# Shaping a nanobody against a putative quinol monooxygenase

How does a binder cover an oily surface without stranding the charges beside it? This site, on a putative quinol monooxygenase from Rhizobium, mixes nonpolar helix side chains with acidic and basic groups that need partners if they are buried.

Target sequence: MVRLKIHPGKLDEFKRIAADSIRVAREKDTGTIRYDIFLNDNETEAVVYEEFANPAARLEHLANLDGNVAGMLAIVDMQAVVSF

Starting nanobody (VHH): QVQLQESGGGLVAAGGSLRLSCAASGNTFSIDIMGWYRQAPGKERELVASILVGGSALYADSVKGRFTISRDNAKNTVYLAMASLKPEDTAVYYCAAGNLPRIRSPSSWDDAYEYWGQGTQVTVSS

In silico complex, binder last:
């Protein structure tokens, strides 16, 4: 699980990148079991739940997202990864 | 555990070219970002370039247009092609590898890097 704090004024851009990332994962990933993004009630933070069949599937996922990863990094602050 | 081994450093005349390589070994599936840093005598270590597993790259302003970072995921190897070298590019160049969930600063990606090589010297003579 990854927690994201969305930069002020970036919610619409966040939603666009998140929606495209979910679409890309659905269309291109072969080993992604779960890739879900949830906004909190006031839409200032998100949680990404991700589950992969194996470590190589995670790398495939990141490669498929590529520019969306870079774009997301520009508009959020990441929290420490919470172990499942 | 990940080990990084740089190669390709050396002495080169100004205006010349070098290509650095860094091979990663060990638990390489834990790595989703790689990069190059450099440190000149008396200066702090600075980012040169970073690259995501999908190929998107970030460059320091001082090297844009002259340096190109690339990676070969099958070989777990990152490259830095350096052209139009200047004396101010003289430094020890360090390969770095890391993990995106560690990033706390979106502008630099510096917090991502957990593993570091021993460094390779690049010396550019005038």

Numbering runs sequentially along each chain rather than following an antibody scheme. All structures and outcomes here are computed, and none is measured. Each variant is built on and compared with the template, the best design so far. Mutations are always in the binder.

## V53I+G55I

Q: What happens with isoleucine at both of these CDR2 positions?

A: Predicted binding is greatly reduced. In the template, V53 rests against target L62 and A63, and the G55 backbone hydrogen-bonds to target D66. The variant cannot be placed reliably. Added bulk may crowd the loop, but the mutations' effects cannot be separated.

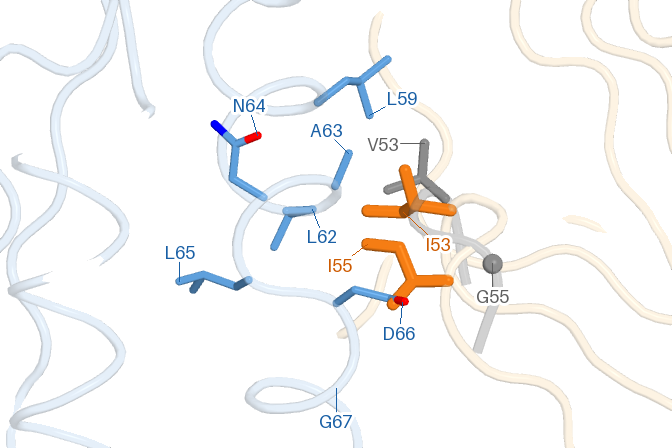
V53I+G55I laid onto the template's pose near target L62, A63 and D66, with old side chains gray, new ones orange and target residues blue. Throughout, dashed lines are the polar contacts of just the one model drawn; only those that persist from model to model count as bonds in the text.

## I31V+S56N

Q: How does I31V in CDR1 fare alongside S56N in CDR2?

A: The variant is a far poorer predicted binder, with an uncertain pose. I31 only grazes target L59, whereas S56 hydrogen-bonds to target D66 through backbone and side chain. That makes S56N the likelier cause, though this pair cannot establish it.

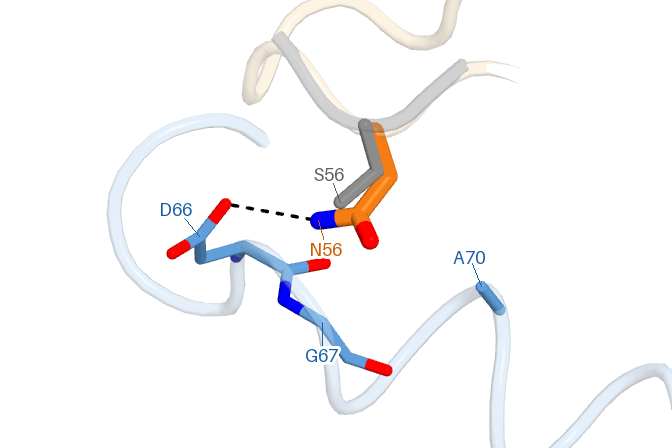
S56N beside target D66, G67 and A70.

## G54A

Q: What does a methyl group do at CDR2 position 54?

A: Predicted binding drops sharply, and no dependable pose emerges. G54 only brushes target A63 and D66, so lost contacts explain little. The loop may need glycine's backbone freedom or lack room for a side chain.

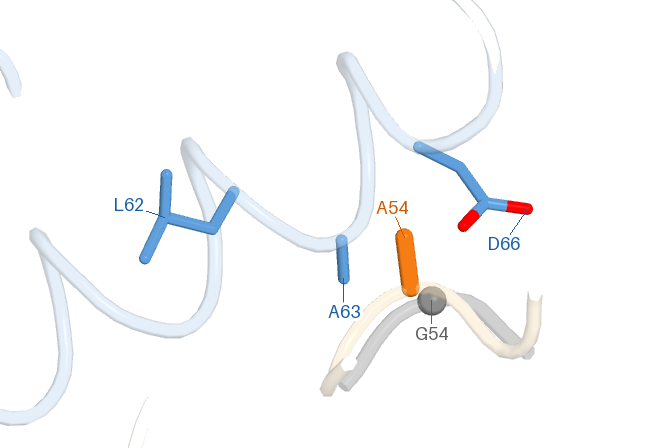
G54A laid onto the template's pose near target L62, A63 and D66.

## F29D+S56I

Q: What follows from an acid in CDR1 and an isoleucine in CDR2?

A: Predicted binding is much reduced, leaving the pose unresolved. F29 lies against target P55, A56 and L59, a nonpolar patch ill suited to aspartate. Isoleucine lacks the hydroxyl that S56 offers target D66. Either change could be responsible.

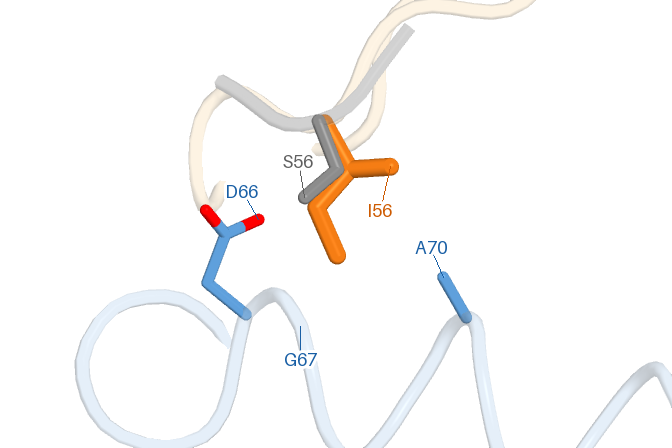
S56I laid onto the template's pose near target D66, G67 and A70.

## N99Y+P106L

Q: How do two larger CDR3 residues compare?

A: Predicted binding is essentially unchanged, so the template stays. Y99 leans on target R58, which N99 scarcely reaches. L106 settles against target L73, where P106 only skims H7, L73, A74 and D77. Binder L100 loses contact with target L62, perhaps offsetting those gains.

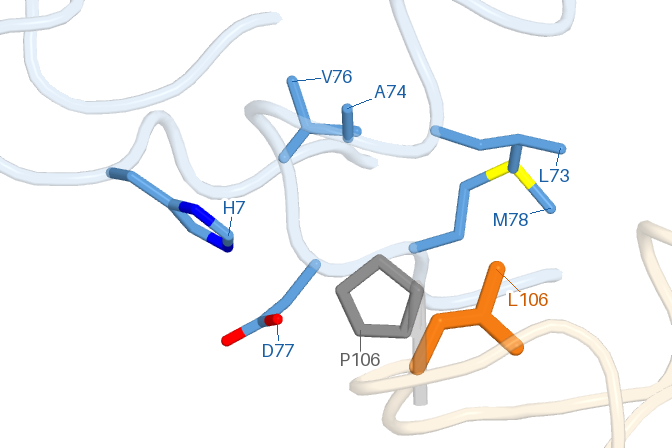
P106L near target H7, L73, A74 and D77.

## S56N

Q: What does S56N do alone?

A: It makes a far poorer predicted binder, again without a trustworthy pose, so I31V is not needed for that loss. Asparagine can donate hydrogen bonds, but its longer amide probably cannot match the geometry of serine's hydroxyl at target D66.

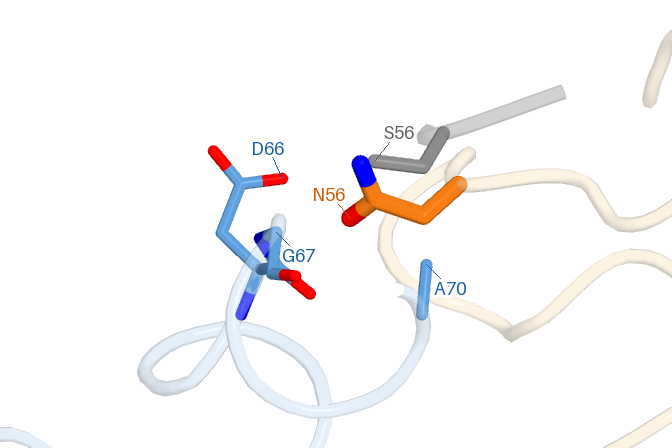
S56N with target D66, G67 and A70.

## F29V

Q: What is the effect of valine at CDR1 position 29?

A: Predicted binding is reduced, and the pose becomes doubtful. Valine is nonpolar but short, and probably covers target P55, A56 and L59 less well than the phenylalanine ring.

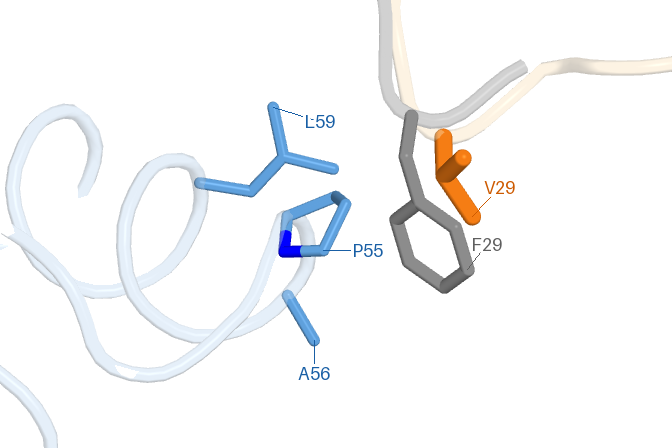
F29V facing target P55, A56 and L59.

## F29L+G55R

Q: How does leucine in CDR1 combine with arginine in CDR2?

A: The result is a much poorer predicted binder that cannot be positioned with confidence. Leucine replaces the flat ring over target P55, A56 and L59. Arginine might in principle pair with target D66, but could disturb the backbone hydrogen bond that G55 makes there. Neither effect is isolated.

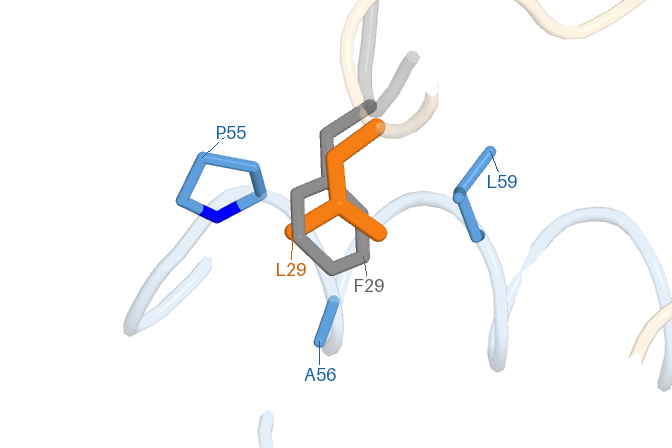
F29L facing target P55, A56 and L59.

## F29Y+P101I

Q: What comes of F29Y in CDR1 with P101I in CDR3?

A: Predicted binding is improved, and this variant becomes the template. Y29 keeps the ring's contacts with target P55, A56 and L59. P101 only grazes target R58 and M78, while I101 sits against V81.

Nearby, binder N99 gains a hydrogen bond to target R58 and binder I103 meets M78, although binder L100 loses its contact with L62. Removing proline may let CDR3 resettle, but the credit belongs to the pair.

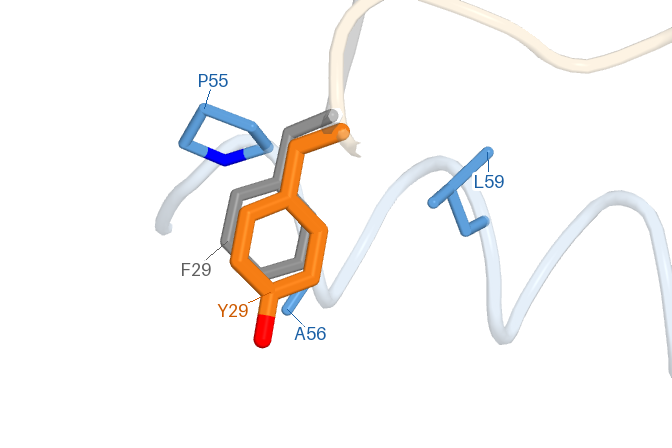
F29Y over target P55, A56 and L59.

## S56R

Q: What does a positive charge do at CDR2 position 56?

A: Predicted binding falls steeply, with no reliable pose. Arginine complements target D66 in charge, yet is probably too long to replace serine's close-range hydrogen bonding.

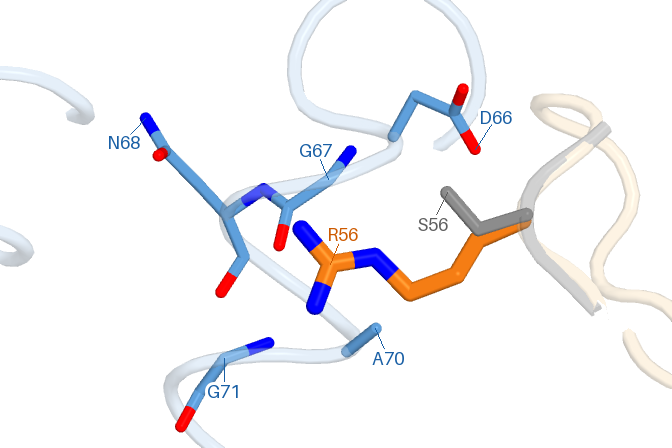
S56R laid onto the template's pose near target D66, G67 and A70.

## G55A

Q: How does alanine compare with glycine at CDR2 position 55?

A: It gives a far poorer predicted binder whose placement is uncertain. G55 meets target D66 through its backbone, which alanine also has. The bond may therefore depend on a loop shape that favors glycine.

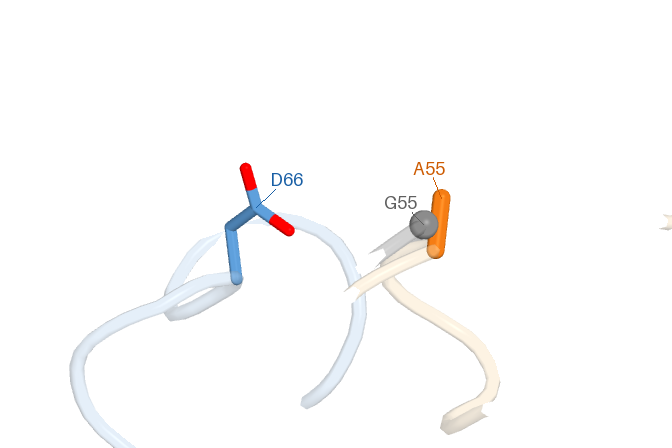
G55A beside target D66.

## D32Y

Q: What happens when CDR1 trades an acid for an aromatic ring?

A: Predicted binding is greatly reduced, and the pose is unclear. D32 forms a salt bridge with target R58 and lies against L62. Tyrosine removes the charge pairing and adds bulk, both plausible costs.

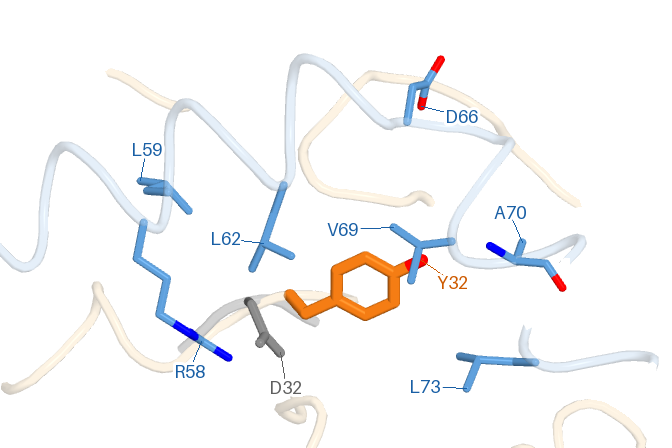
D32Y near target R58, L59 and L62.

## S56T+I101Y

Q: What do S56T in CDR2 and I101Y in CDR3 do together?

A: They produce a better predicted binder, and both carry forward. T56 retains serine's hydrogen bonds to target D66. Y101 keeps isoleucine's contact with target V81, rests against R58 and hydrogen-bonds to E50 and R58. A ring tipped with a hydroxyl seems well suited to this mixed surface.

Binder R104 also gains a backbone-to-backbone hydrogen bond with target M78, and binder P106 closes onto H7 and A74. The binder's N99 bond to R58 and I103 contact with M78 disappear. The new contacts point toward Y101, but neither mutation is tested alone.

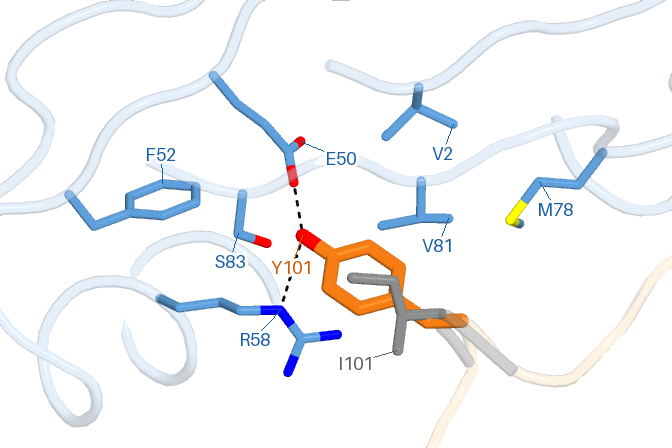
I101Y among target E50, F52, R58, M78 and V81.

## Y29M+G54W

Q: How does methionine in CDR1 fare with tryptophan in CDR2?

A: Predicted binding is far weaker, and no convincing pose is found. Methionine removes the ring from target P55, A56 and L59. Tryptophan adds bulk beside target A63 and D66, where even alanine is disfavored, so G54W could suffice to explain the loss.

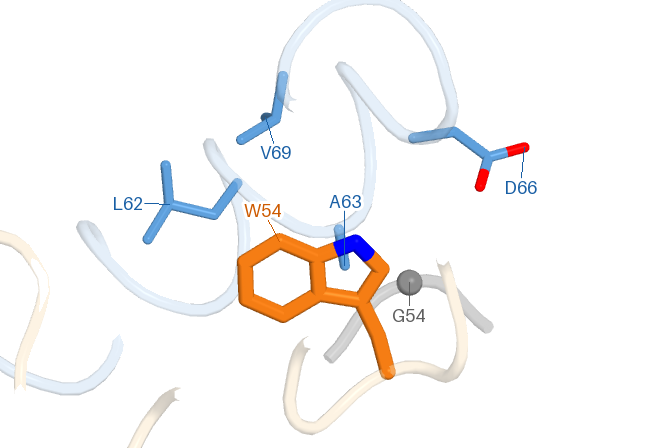
G54W near target L62, A63, D66 and V69.

## Y29G+L52M

Q: What results from Y29G in CDR1 and L52M in CDR2?

A: This is a poorer predicted binder. G29 only brushes target P55 and L59, giving up tyrosine's cover of the patch. M52 keeps leucine's contact with target V69 and adds A70. The missing ring plausibly outweighs that gain, though the effects are not separated.

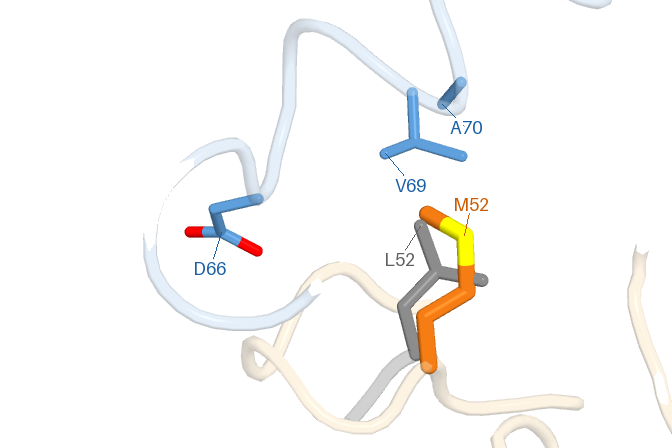
L52M beside target D66, V69 and A70.

## G54W+L100Y

Q: What is the effect of aromatic residues at these CDR2 and CDR3 positions?

A: Predicted binding is heavily reduced, with the pose in doubt. L100 lightly touches target V69, L73 and M78, and G54 skims A63 and D66. Every replacement of G54 accompanies a large loss, so this says little about L100Y itself.

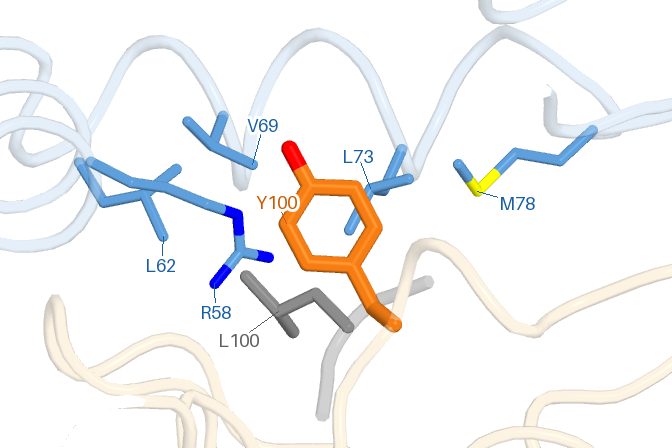
L100Y near target R58, L62, V69, L73 and M78.

## D32V+G55V

Q: What follows from valine in both CDR1 and CDR2?

A: The variant is a much poorer predicted binder and lacks a credible pose. V32 cannot form the salt bridge with target R58, and V55 may distort the backbone that meets target D66. Other single mutations at each position are already costly, so both may contribute.

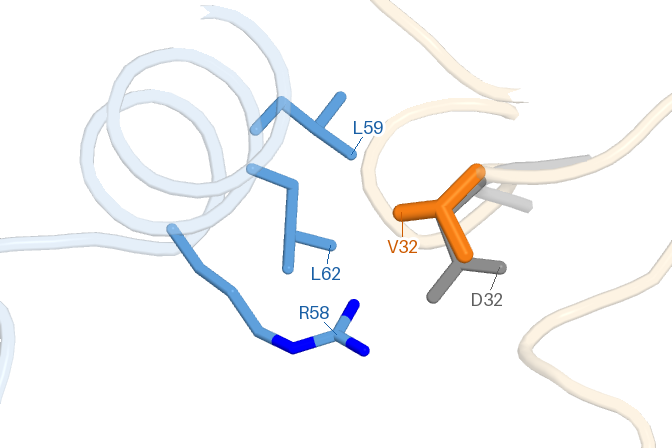
D32V laid onto the template's pose near target R58, L59 and L62.

## R104T

Q: What does threonine do in place of arginine at CDR3 position 104?

A: Predicted binding is improved, and R104T joins the template. The backbone-to-backbone hydrogen bond with target M78 persists, and binder Y101 gains contact with target A80. Threonine favors extended backbones and may steady this pairing, though the contacts do not settle the cause.

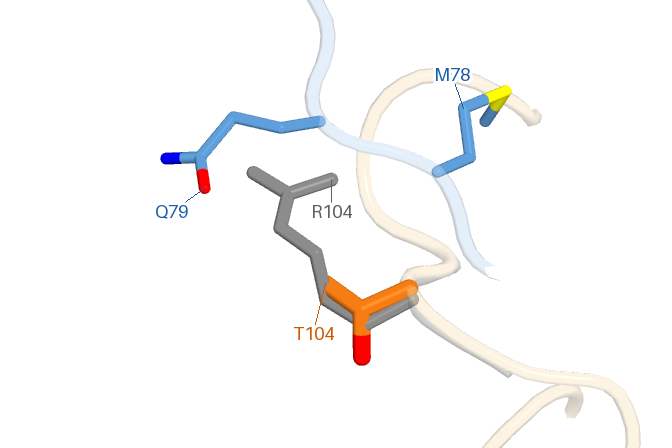
R104T beside target M78 and Q79.

## The resulting design

The best design differs from the start by F29Y+S56T+P101Y+R104T. It is a far better predicted binder, with a confidently modelled interface.

Final sequence: QVQLQESGGGLVAAGGSLRLSCAASGNTYSIDIMGWYRQAPGKERELVASILVGGTALYADSVKGRFTISRDNAKNTVYLAMASLKPEDTAVYYCAAGNLYRITSPSSWDDAYEYWGQGTQVTVSS

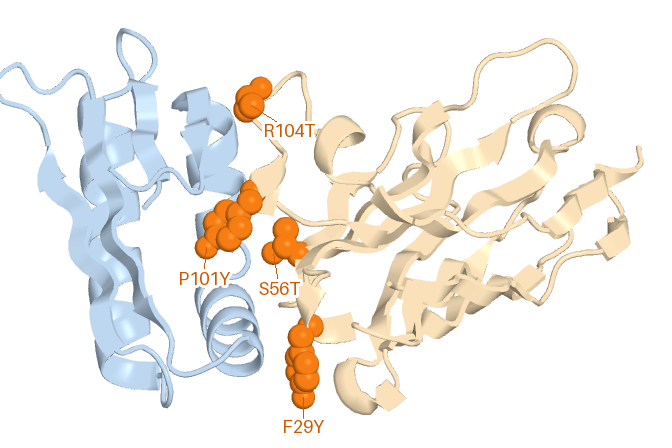
The final complex, with the target pale blue, the binder pale orange and side chains that differ from the start as orange spheres.

## What this target wants

Along the target's helices, the predictions favor an aromatic ring at binder position 29 over P55, A56 and L59, and binder D32 paired with R58. Nonpolar binder residues cover the rest: V53 on L62 and A63, L52 on V69, and W109 on L73.

At target D66, they favor a compact CDR2, with glycines at 54 and 55 and a small hydroxyl side chain at 56. In the final model, binder T56 also lies against target G67 and hydrogen-bonds to its backbone.

In CDR3, they favor Y101, which hydrogen-bonds to target E50 and R58 and rests on A80. Threonine is preferred to arginine at 104, where the backbone pairs with target M78, while binder P106 meets target H7 and A74.

The predictions argue against adding side chains at binder positions 54 or 55, placing asparagine, isoleucine or arginine at 56, removing the acid at 32, or giving up the ring at 29.